Side-chain replacements in an antibody Fv modelled against a Nitrosomonas ATP-dependent zinc protease

The target is an ATP-dependent zinc protease from Nitrosomonas, or possibly one domain of it: MNLFFKNKFFLCTFFLLAMEINAPAEALDGPSAALEQIDTHKKVISPEEYFWIEGQARFSARIDSGAKSTSIHAIDIEVEDAAESMMDNVGKQVSFTIMNEEGDTWSLSRRISSVTQVRNSQGVEYRYNVPLRLGWNNINKTVDVNLRDRSKMTYKLLIGRDWMNREVVIDLEQ

The starting Fv, numbered sequentially along each chain, is: VH: QVQLVQSGAEVKKPGESVKVSCKASGYNVEKYSLHWVRQAPGQGLEWMGWILLADGITQYNEKFKGRVTITADKSTSTAYMELSSLRSEDTAVYYCARLTTFNGYWGQGTTVTVSS VL: DIQMTQSPSSLSASVGDRVTITCKASQNSLISYAWYQQKPGKAPKLLISSGGNLTSGVPSRFSGSGSGTDFTLTISSLQPEDFATYFCQQHYGSPFTFGQGTKVEIK

Here is the predicted structure of the unmutated complex.
Amino acid sequence: MNLFFKNKFFLCTFFLLAMEINAPAEALDGPSAALEQIDTHKKVISPEEYFWIEGQARFSARIDSGAKSTSIHAIDIEVEDAAESMMDNVGKQVSFTIMNEEGDTWSLSRRISSVTQVRNSQGVEYRYNVPLRLGWNNINKTVDVNLRDRSKMTYKLLIGRDWMNREVVIDLEQ
Amino acid sequence: QVQLVQSGAEVKKPGESVKVSCKASGYNVEKYSLHWVRQAPGQGLEWMGWILLADGITQYNEKFKGRVTITADKSTSTAYMELSSLRSEDTAVYYCARLTTFNGYWGQGTTVTVSS
Amino acid sequence: DIQMTQSPSSLSASVGDRVTITCKASQNSLISYAWYQQKPGKAPKLLISSGGNLTSGVPSRFSGSGSGTDFTLTISSLQPEDFATYFCQQHYGSPFTFGQGTKVEIK
């Protein structure tokens, strides 16, 4: 049983037994196919775009293919019933206020999905990750977003590969 | 423990200015916004604005139309609220507060009386 | 600006009564809100935060709920220490605004 398929098309000249995995969402190049043609066109995105957090909070975003994960500027970060170790707070509610480049704020609460350890020249910094839905151009995708101080950054939202993968190609000419 | 300690009561005349202080302690003041809220006698609570002590970024209630100025001295962990061109309706208790989803910590309040 | 309209402005009730206070926001969706209790001469005290979560140390007779623009505070069985003024507040977006208050008095 064979099969299949992406941008690299559905190389699978075999179809077959889709036992547990549904047919791949990616391009198909089957030789004998009454198969539904899978649309593999990614949308083109500029290096700088507006994104909507949870469908309402607009941010000017930097689209950064060099970043693995997405991050957002947040203040007033507070964990409900916090333990002293940040790792022990995974699964607890955290409240935070996101602030865009215009100073607009939105106060949200989410369960902490994970903690990222960041080593820099001043030592070790820990950051909470929370699920947020981020939208651009009819694409809405929930990713684990890194809460951090971006007060000195031009862009208060940085879109990493976790959001971009399989969705967009960056147009550097815009 | 979180503490917000405000300056003492003030009596002012119309047209003057008042500057109320709020010294914050017991937490990392650079991580949280600090809010100013007032309450006229027998009235509800009115949000005036906030400041982030780390960098001095502020936001104000437009109602005050530039009469309010919120500042901070990061070295002393102290925020200030100055209200200018005072009117009798500015007679109120003025609070500083650290307001988050799970906690609200308030200063003791500063009574400002504006009378001729 | 999001206006918070609270009702009633006052009510009289007896110990043991169920009390409900309502608050209506002028704009819809994604409301982060709170309920505060205030006694004379004291700063407000947070009772209920966004999502209906009770603040630590607040009795379980207090509950909060909300849908769309409408939010309620319920005291299931009023106690002598509950006679106070209650305020709703939104802190989803600036300026943060408060309801005008509801004074709960002994009947």
């Amino acid at each position: 049983m064979n099969l299949f398929f992406k941008n690299k098309f559905f190389l699978c000249t075999f179809f077959l037994l889709a036992m547990e995995i549904n047919a791949p969402a990616e391009a198909l190049d089957g030789p004998s196919a009454a198969l539904e043609q899978i649309d593999t066109h990614k949308k083109v995105i500029s290096p700088e775009e507006y994104f909507w957090i949870e469908g309402q909070a607009r941010f000017s975003a930097r689209i950064d293919s060099g970043a693995k994960s997405t991050s957002i500027h947040a203040i007033d970060i507070e964990v409900e019933d916090a333990a002293e170790s940040m790792m022990d707070n995974v699964g607890k509610q955290v409240s935070f206020t996101i602030m865009n480049e215009e100073g607009d704020t939105w106060s949200l609460s989410r369960r902490i999905s994970s903690v990222t350890q960041v080593r820099n020249s001043q030592g070790v910094e820990y950051r909470y990750n929370v699920p947020l839905r981020l939208g651009w151009n009819n694409i809405n995708k929930t990713v684990d977003v890194n809460l951090r101080d971006r007060s000195k950054m031009t862009y208060k939202l940085l879109i990493g590969r976790d959001w971009m993968n399989r969705e967009v190609v960056i147009d550097l000419e815009q | 423990q979180v503490q917000l300690v405000q300056s003492g009561a003030e009596v002012k005349k119309p047209g003057e200015s008042v500057k109320v202080s709020c010294k914050a302690s017991g937490y990392n003041v650079e991580k949280y916004s600090l809010h100013w809220v007032r309450q006229a006698p027998g009235q509800g609570l009115e949000w005036m604005g906030w400041i982030l002590l780390a960098d001095g970024i502020t936001q104000y209630n437009e109602k005050f139309k530039g009469r309010v100025t919120i500042t901070a001295d990061k070295s002393t962990s102290t925020a200030y609220m100055e209200l200018s061109s005072l009117r009798s309706e500015d007679t109120a208790v003025y609070y500083c507060a650290r307001l988050t989803t799970f906690n609200g910590y308030w200063g003791q309040g500063t009574t400002v009386t504006v009378s001729s | 600006d999001i206006q918070m309209t609270q009702s009633p402005s006052s009510l009289s009730a007896s110990v043991g009564d169920r009390v409900t206070i309502t608050c209506k926001a002028s704009q819809n969706s994604l409301i982060s809100y709170a309920w505060y209790q205030q006694k004379p001469g004291k700063a407000p005290k947070l009772l209920i935060s966004s999502g209906g979560n009770l603040t630590s140390g607040v009795p379980s007779r207090f509950s909060g709920s909300g849908s769309g623009t409408d939010f309620t505070l319920t005291i299931s069985s009023l106690q002598p220490e509950d006679f106070a003024t209650y305020f709703c507040q939104q802190h989803y977006g600036s300026p943060f605004t408060f309801g005008q208050g509801t004074k709960v008095e002994i009947k």

All structures and changes in binding described here come from computation, not experiment.

The first candidate, VH Y32F in CDR-H1, is a better predicted binder than the starting Fv. Tyr32 rests on target Asp76 and hydrogen-bonds to the backbone of Ile77, whereas phenylalanine gives up that bond and lies along Asp76, Ile77 and Glu78. Nearby, VH Thr101 gains hydrogen bonds to target Ser95, and VH Phe102 reaches Ser109. A close-fitting ring appears to matter more on this target loop than the hydroxyl does. This candidate becomes the parent sequence.

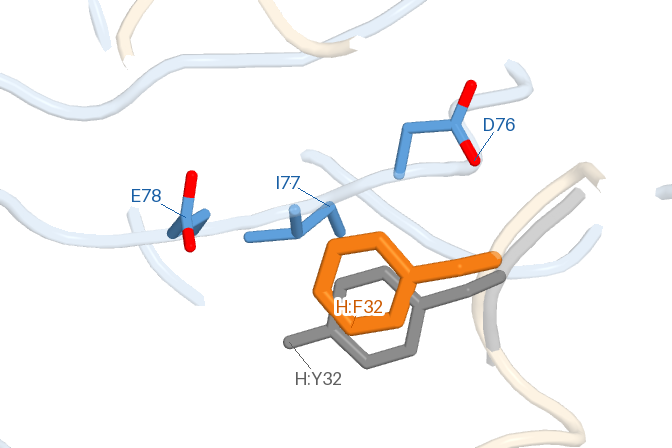
VH Y32F beside target Asp76, Ile77 and Glu78, with the old side chain gray, the new one orange and target residues blue. Here and below, any dashes link polar atoms that lie close in one sampled model; the text goes by what most predictions agree on, which may be fewer bonds.

Combining VH S33H, VL G93L and VL S94D has a negative predicted effect. VH His33 keeps the serine's hydrogen bonding to target Asp76 and adds contact with Ile75. VL Leu93 meets target Trp106, and VL Asp94 bonds to Thr105. Despite these additions, VH Thr101 loses its hydrogen bonds to Ser95, which may contribute, although no single replacement can be blamed. The parent sequence is retained.

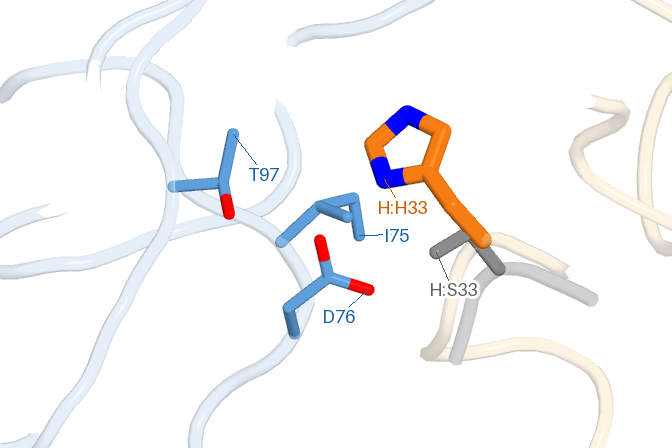
VH S33H with target Ile75, Asp76 and Thr97.

VH T101E, in CDR-H3, leaves predicted binding about the same. Glutamate preserves the backbone hydrogen bond to target Ser95 but exchanges the threonine's side-chain bond for packing against Ser95 and Ser109. The trade seems to be even, and the replacement is not kept.

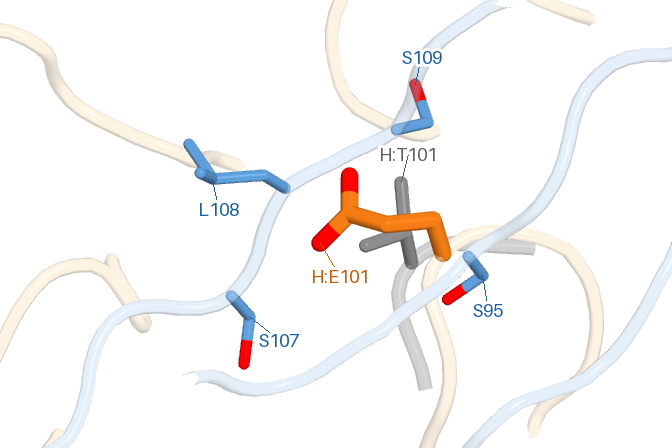
VH T101E with target Ser95, Ser107, Leu108 and Ser109.

At the same position, VH T101H is computed to be favorable. Histidine also keeps the backbone bond to target Ser95, while packing against Ser95, Leu108 and Ser109 and hydrogen-bonding to Ser107 and the Leu108 backbone. Its flat, polar ring can evidently both cover these strands and bond to them, a combination that neither threonine nor glutamate achieves over the Ser107 stretch. VL His91 loses a bond to Ser107, but His101 enters the parent sequence.

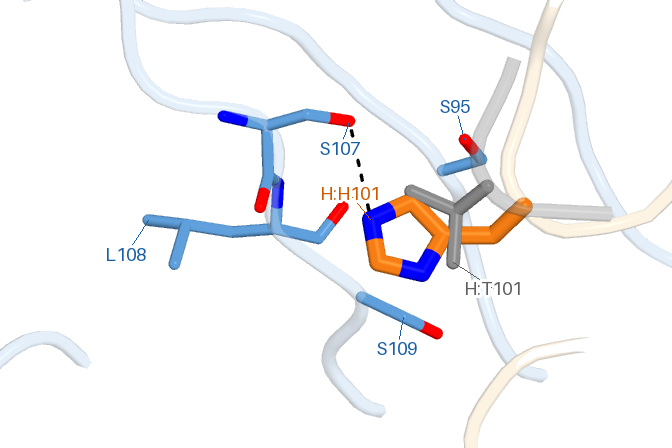
VH T101H with target Ser95, Ser107, Leu108 and Ser109.

With VL L30I, in CDR-L1, the model finds binding about as likely as before. Leucine lies against target Glu54, while its beta-branched isomer makes no lasting contact with the target in this background. The leucine contact therefore seems to be worth little, and the parent sequence stands.

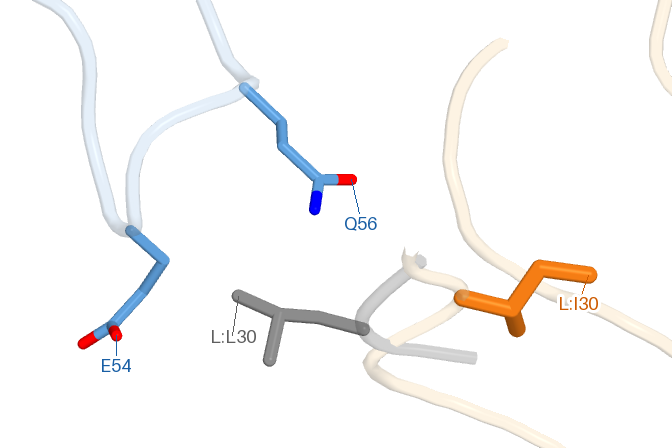
VL L30I with target Glu54 and Gln56.

The predicted effect of VL G93Q, in CDR-L3, is neutral. Glycine only grazes target Thr105, and glutamine extends onto Trp106. There is apparently room for a side chain here but little reward for adding one, so Gly93 stays.

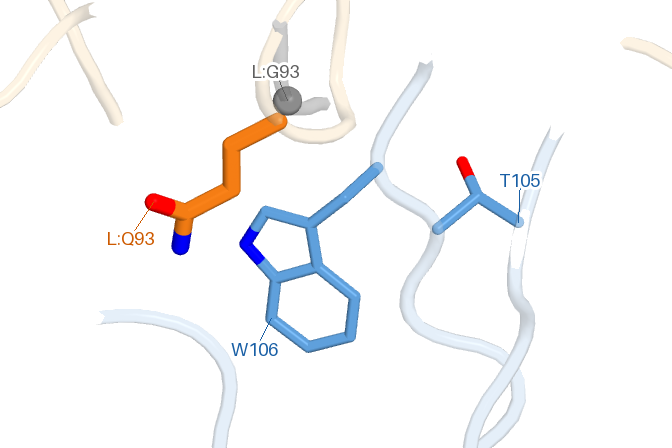
VL G93Q with target Thr105 and Trp106.

The candidate bearing VH L52Y, VH D55Y and VL L30I is superior by the score. In CDR-H2, Tyr52 retains the leucine's contact with target Ile75 and adds packing and a hydrogen bond to Asp149. Tyr55 lies against target Ser151 and Lys152, where aspartate scarcely reached Ser151. VL Ile30 now sits among target Glu54, Gln56, Trp106 and Leu108. Since L30I was neutral alone, the tyrosines' reach into the Asp149 loop is a plausible source of the gain, though this candidate cannot separate the contributions. All three replacements pass into the parent sequence.

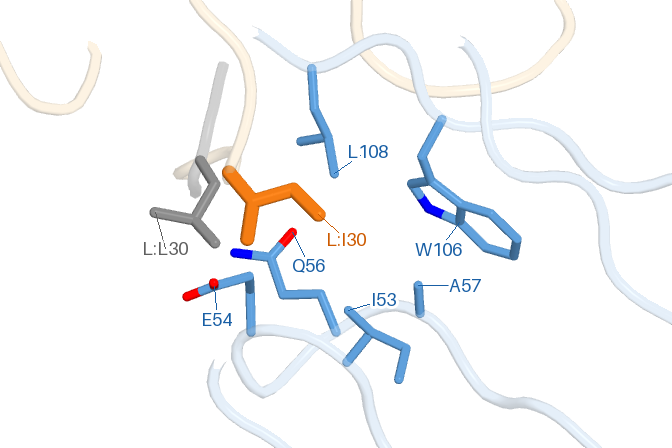
VL L30I with target Ile53, Glu54, Gln56, Ala57, Trp106 and Leu108.

Together, VH F102I, VL Y92D and VL G93R make little difference to the score. VH Phe102 spans target Glu78 to Glu80 and Gln93 to Ser95, whereas the smaller isoleucine touches only Glu78, Glu80 and Ser95. VL Asp92 loses the tyrosine's contact with target Gln56 but gains a backbone bond to Trp106, and VL Arg93 gives up the glycine's backbone pairing with Thr105 in this parent. The contacts do not explain why these losses cost so little, and none of the replacements is adopted.

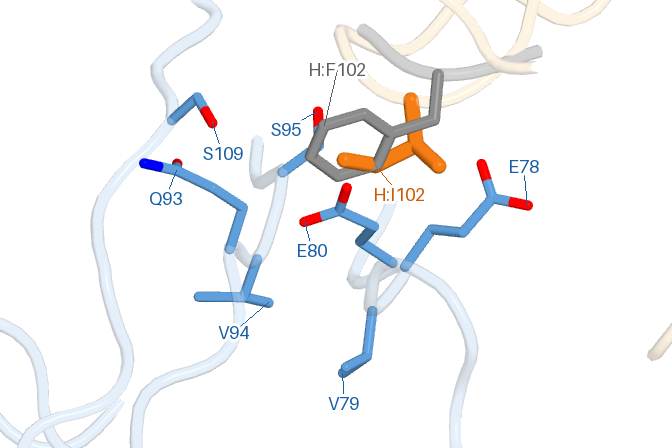
VH F102I with target Glu78, Val79, Glu80, Gln93, Val94, Ser95 and Ser109.

VH F32T, VH S33Q and VL G93Y give a poorer predicted binder. VH Thr32 hardly reaches target Asp76, vacating the surface that phenylalanine covered. VH Gln33 extends to target Ile75 and Thr97 but lacks the serine's side-chain bond to Asp76. VL Tyr93 touches target Trp106 at the expense of the Thr105 backbone pairing. Loss of the ring at VH 32 is a reasonable suspect, but it is not tested alone. The parent sequence is unchanged.

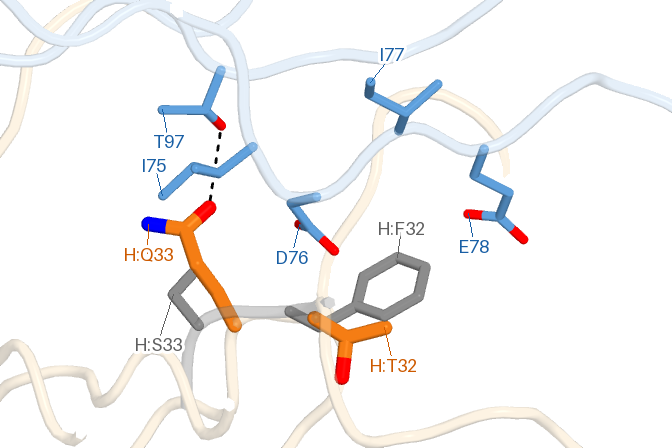
VH S33Q and VH F32T with target Ile75, Asp76, Ile77, Glu78 and Thr97.

VL I31W is computed to be neither favorable nor unfavorable. Isoleucine rests on target Ser107, which the much larger tryptophan only brushes, and VL His91 loses its backbone pairing with that serine. The extra bulk finds no new surface, and Ile31 is retained.

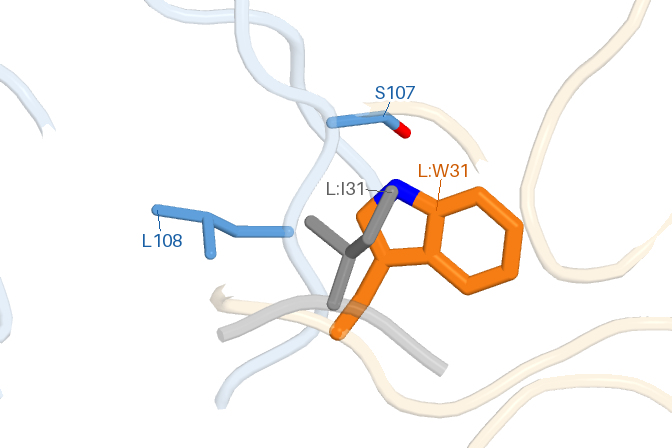
VL I31W with target Ser107 and Leu108.

A candidate with VH T100E, VL N28Q and VL G93Y is less likely to bind, by the model. VH Thr100 packs against and hydrogen-bonds to target Glu78, whereas glutamate brings a negative charge close to both Asp76 and Glu78. The adjacent VH His101 also loses hydrogen bonds to target Ser95 and Ser107. VL Gln28 loses a marginal contact with target Gln56, and VL Tyr93 trades the Thr105 pairing for contacts with Asp104 and Trp106. Repulsion at the acidic loop is the likeliest cause, although the other replacements may contribute. The candidate is set aside.

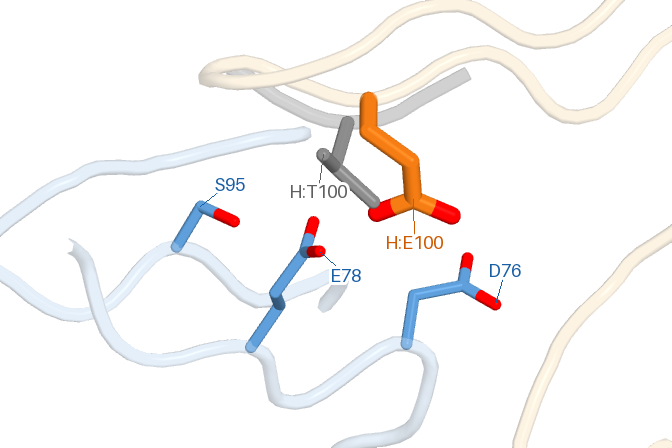
VH T100E with target Asp76, Glu78 and Ser95.

The combination of VH K31L, VH H101R and VL I30R is inferior by the score. VH Leu31 maintains the lysine's backbone pairing with target Asp76 but removes a positive charge near that acidic loop. VH Arg101 still covers target Ser107 to Ser109, yet lacks the histidine's bonds to the Ser107 side chain and Leu108 backbone. VL Arg30 forms a salt bridge with target Glu54, but abandons Gln56, Trp106 and Leu108 and approaches the like-charged Arg133. The new ion pair apparently cannot offset the combined losses, and the parent sequence remains.

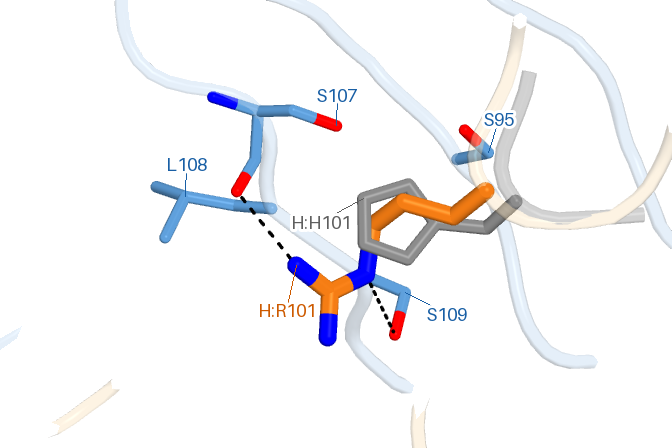
VH H101R with target Ser95, Ser107, Leu108 and Ser109.

Reverting one residue with VH Y52L is computed to be unfavorable. Leucine still touches target Ile75 but loses the packing and hydrogen bond to Asp149. VH Tyr55 takes up contact with Asp149, evidently without making good the loss. This single replacement shows that Tyr52 itself contributes to the predicted binding, probably by bridging Ile75 and Asp149, and the tyrosine is kept.

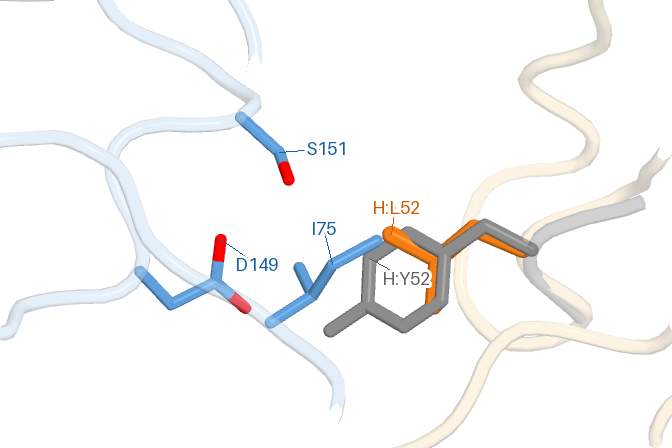
VH Y52L with target Ile75, Asp149 and Ser151.

VL H91L yields an essentially equivalent predicted binder. Both residues pair with target Ser107 through the backbone, which may be why the side chain matters little. Neighboring CDR-L3 residues gain contacts with target Thr105 and Trp106 to no evident advantage, and His91 stays.

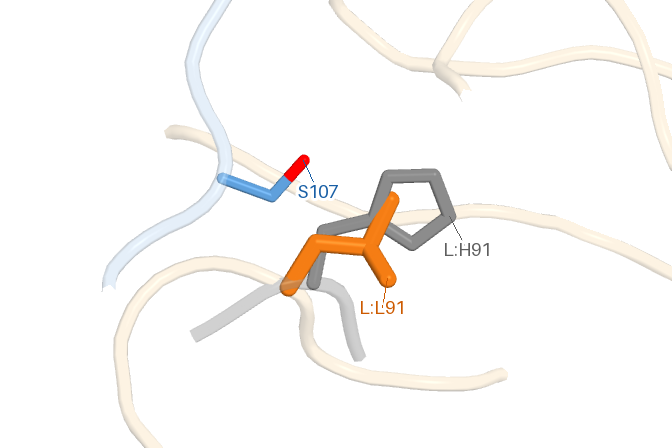
VL H91L with target Ser107.

The best design carries VH Y32F, L52Y, D55Y and T101H with VL L30I. It is a far better predicted binder than the starting Fv, and its interface is modelled with confidence: VH: QVQLVQSGAEVKKPGESVKVSCKASGYNVEKFSLHWVRQAPGQGLEWMGWIYLAYGITQYNEKFKGRVTITADKSTSTAYMELSSLRSEDTAVYYCARLTHFNGYWGQGTTVTVSS VL: DIQMTQSPSSLSASVGDRVTITCKASQNSIISYAWYQQKPGKAPKLLISSGGNLTSGVPSRFSGSGSGTDFTLTISSLQPEDFATYFCQQHYGSPFTFGQGTKVEIK

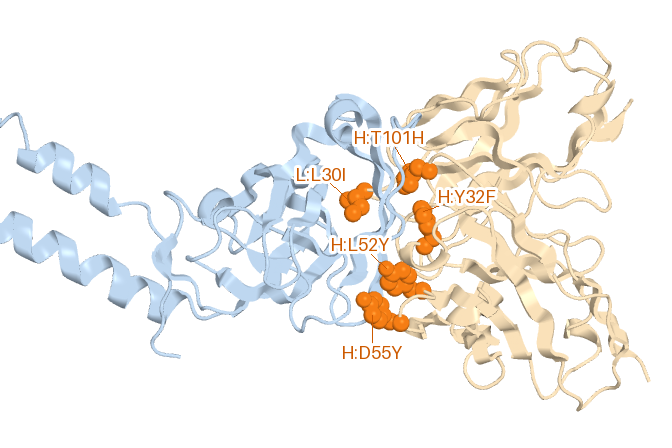
The whole final complex, with the target pale blue, the Fv pale orange and side chains that differ from the start as orange spheres.

Against this target, the predictions favor rings that lie across exposed loops and strands, with polar groups where they can find partners. The clearest preferences are phenylalanine at VH 32 along target Asp76 to Glu78, tyrosine at VH 52 between Ile75 and Asp149, and histidine at VH 101 against Ser95 and Ser107 to Ser109. The target's acidic loop is also held by VH Ser33 at Asp76, and by VH Arg98, Thr100 and Asn103 at Glu78, suggesting a need for hydrogen-bond donors or positive charge. VH Trp50, Tyr55 and Phe102 and VL Ile30 supply further packing, though their individual value is not established. VL 91 and 93 meet the target's Thr105 to Ser107 strand through the backbone, and these positions, like VL 31, tolerate other side chains without predicted gain. The model argues against leucine at VH 52 and, less certainly because the evidence comes from combinations, against an acid at VH 100, a small residue at VH 32, bulk at VH 33, tyrosine at VL 93, and arginine at VH 101 or VL 30.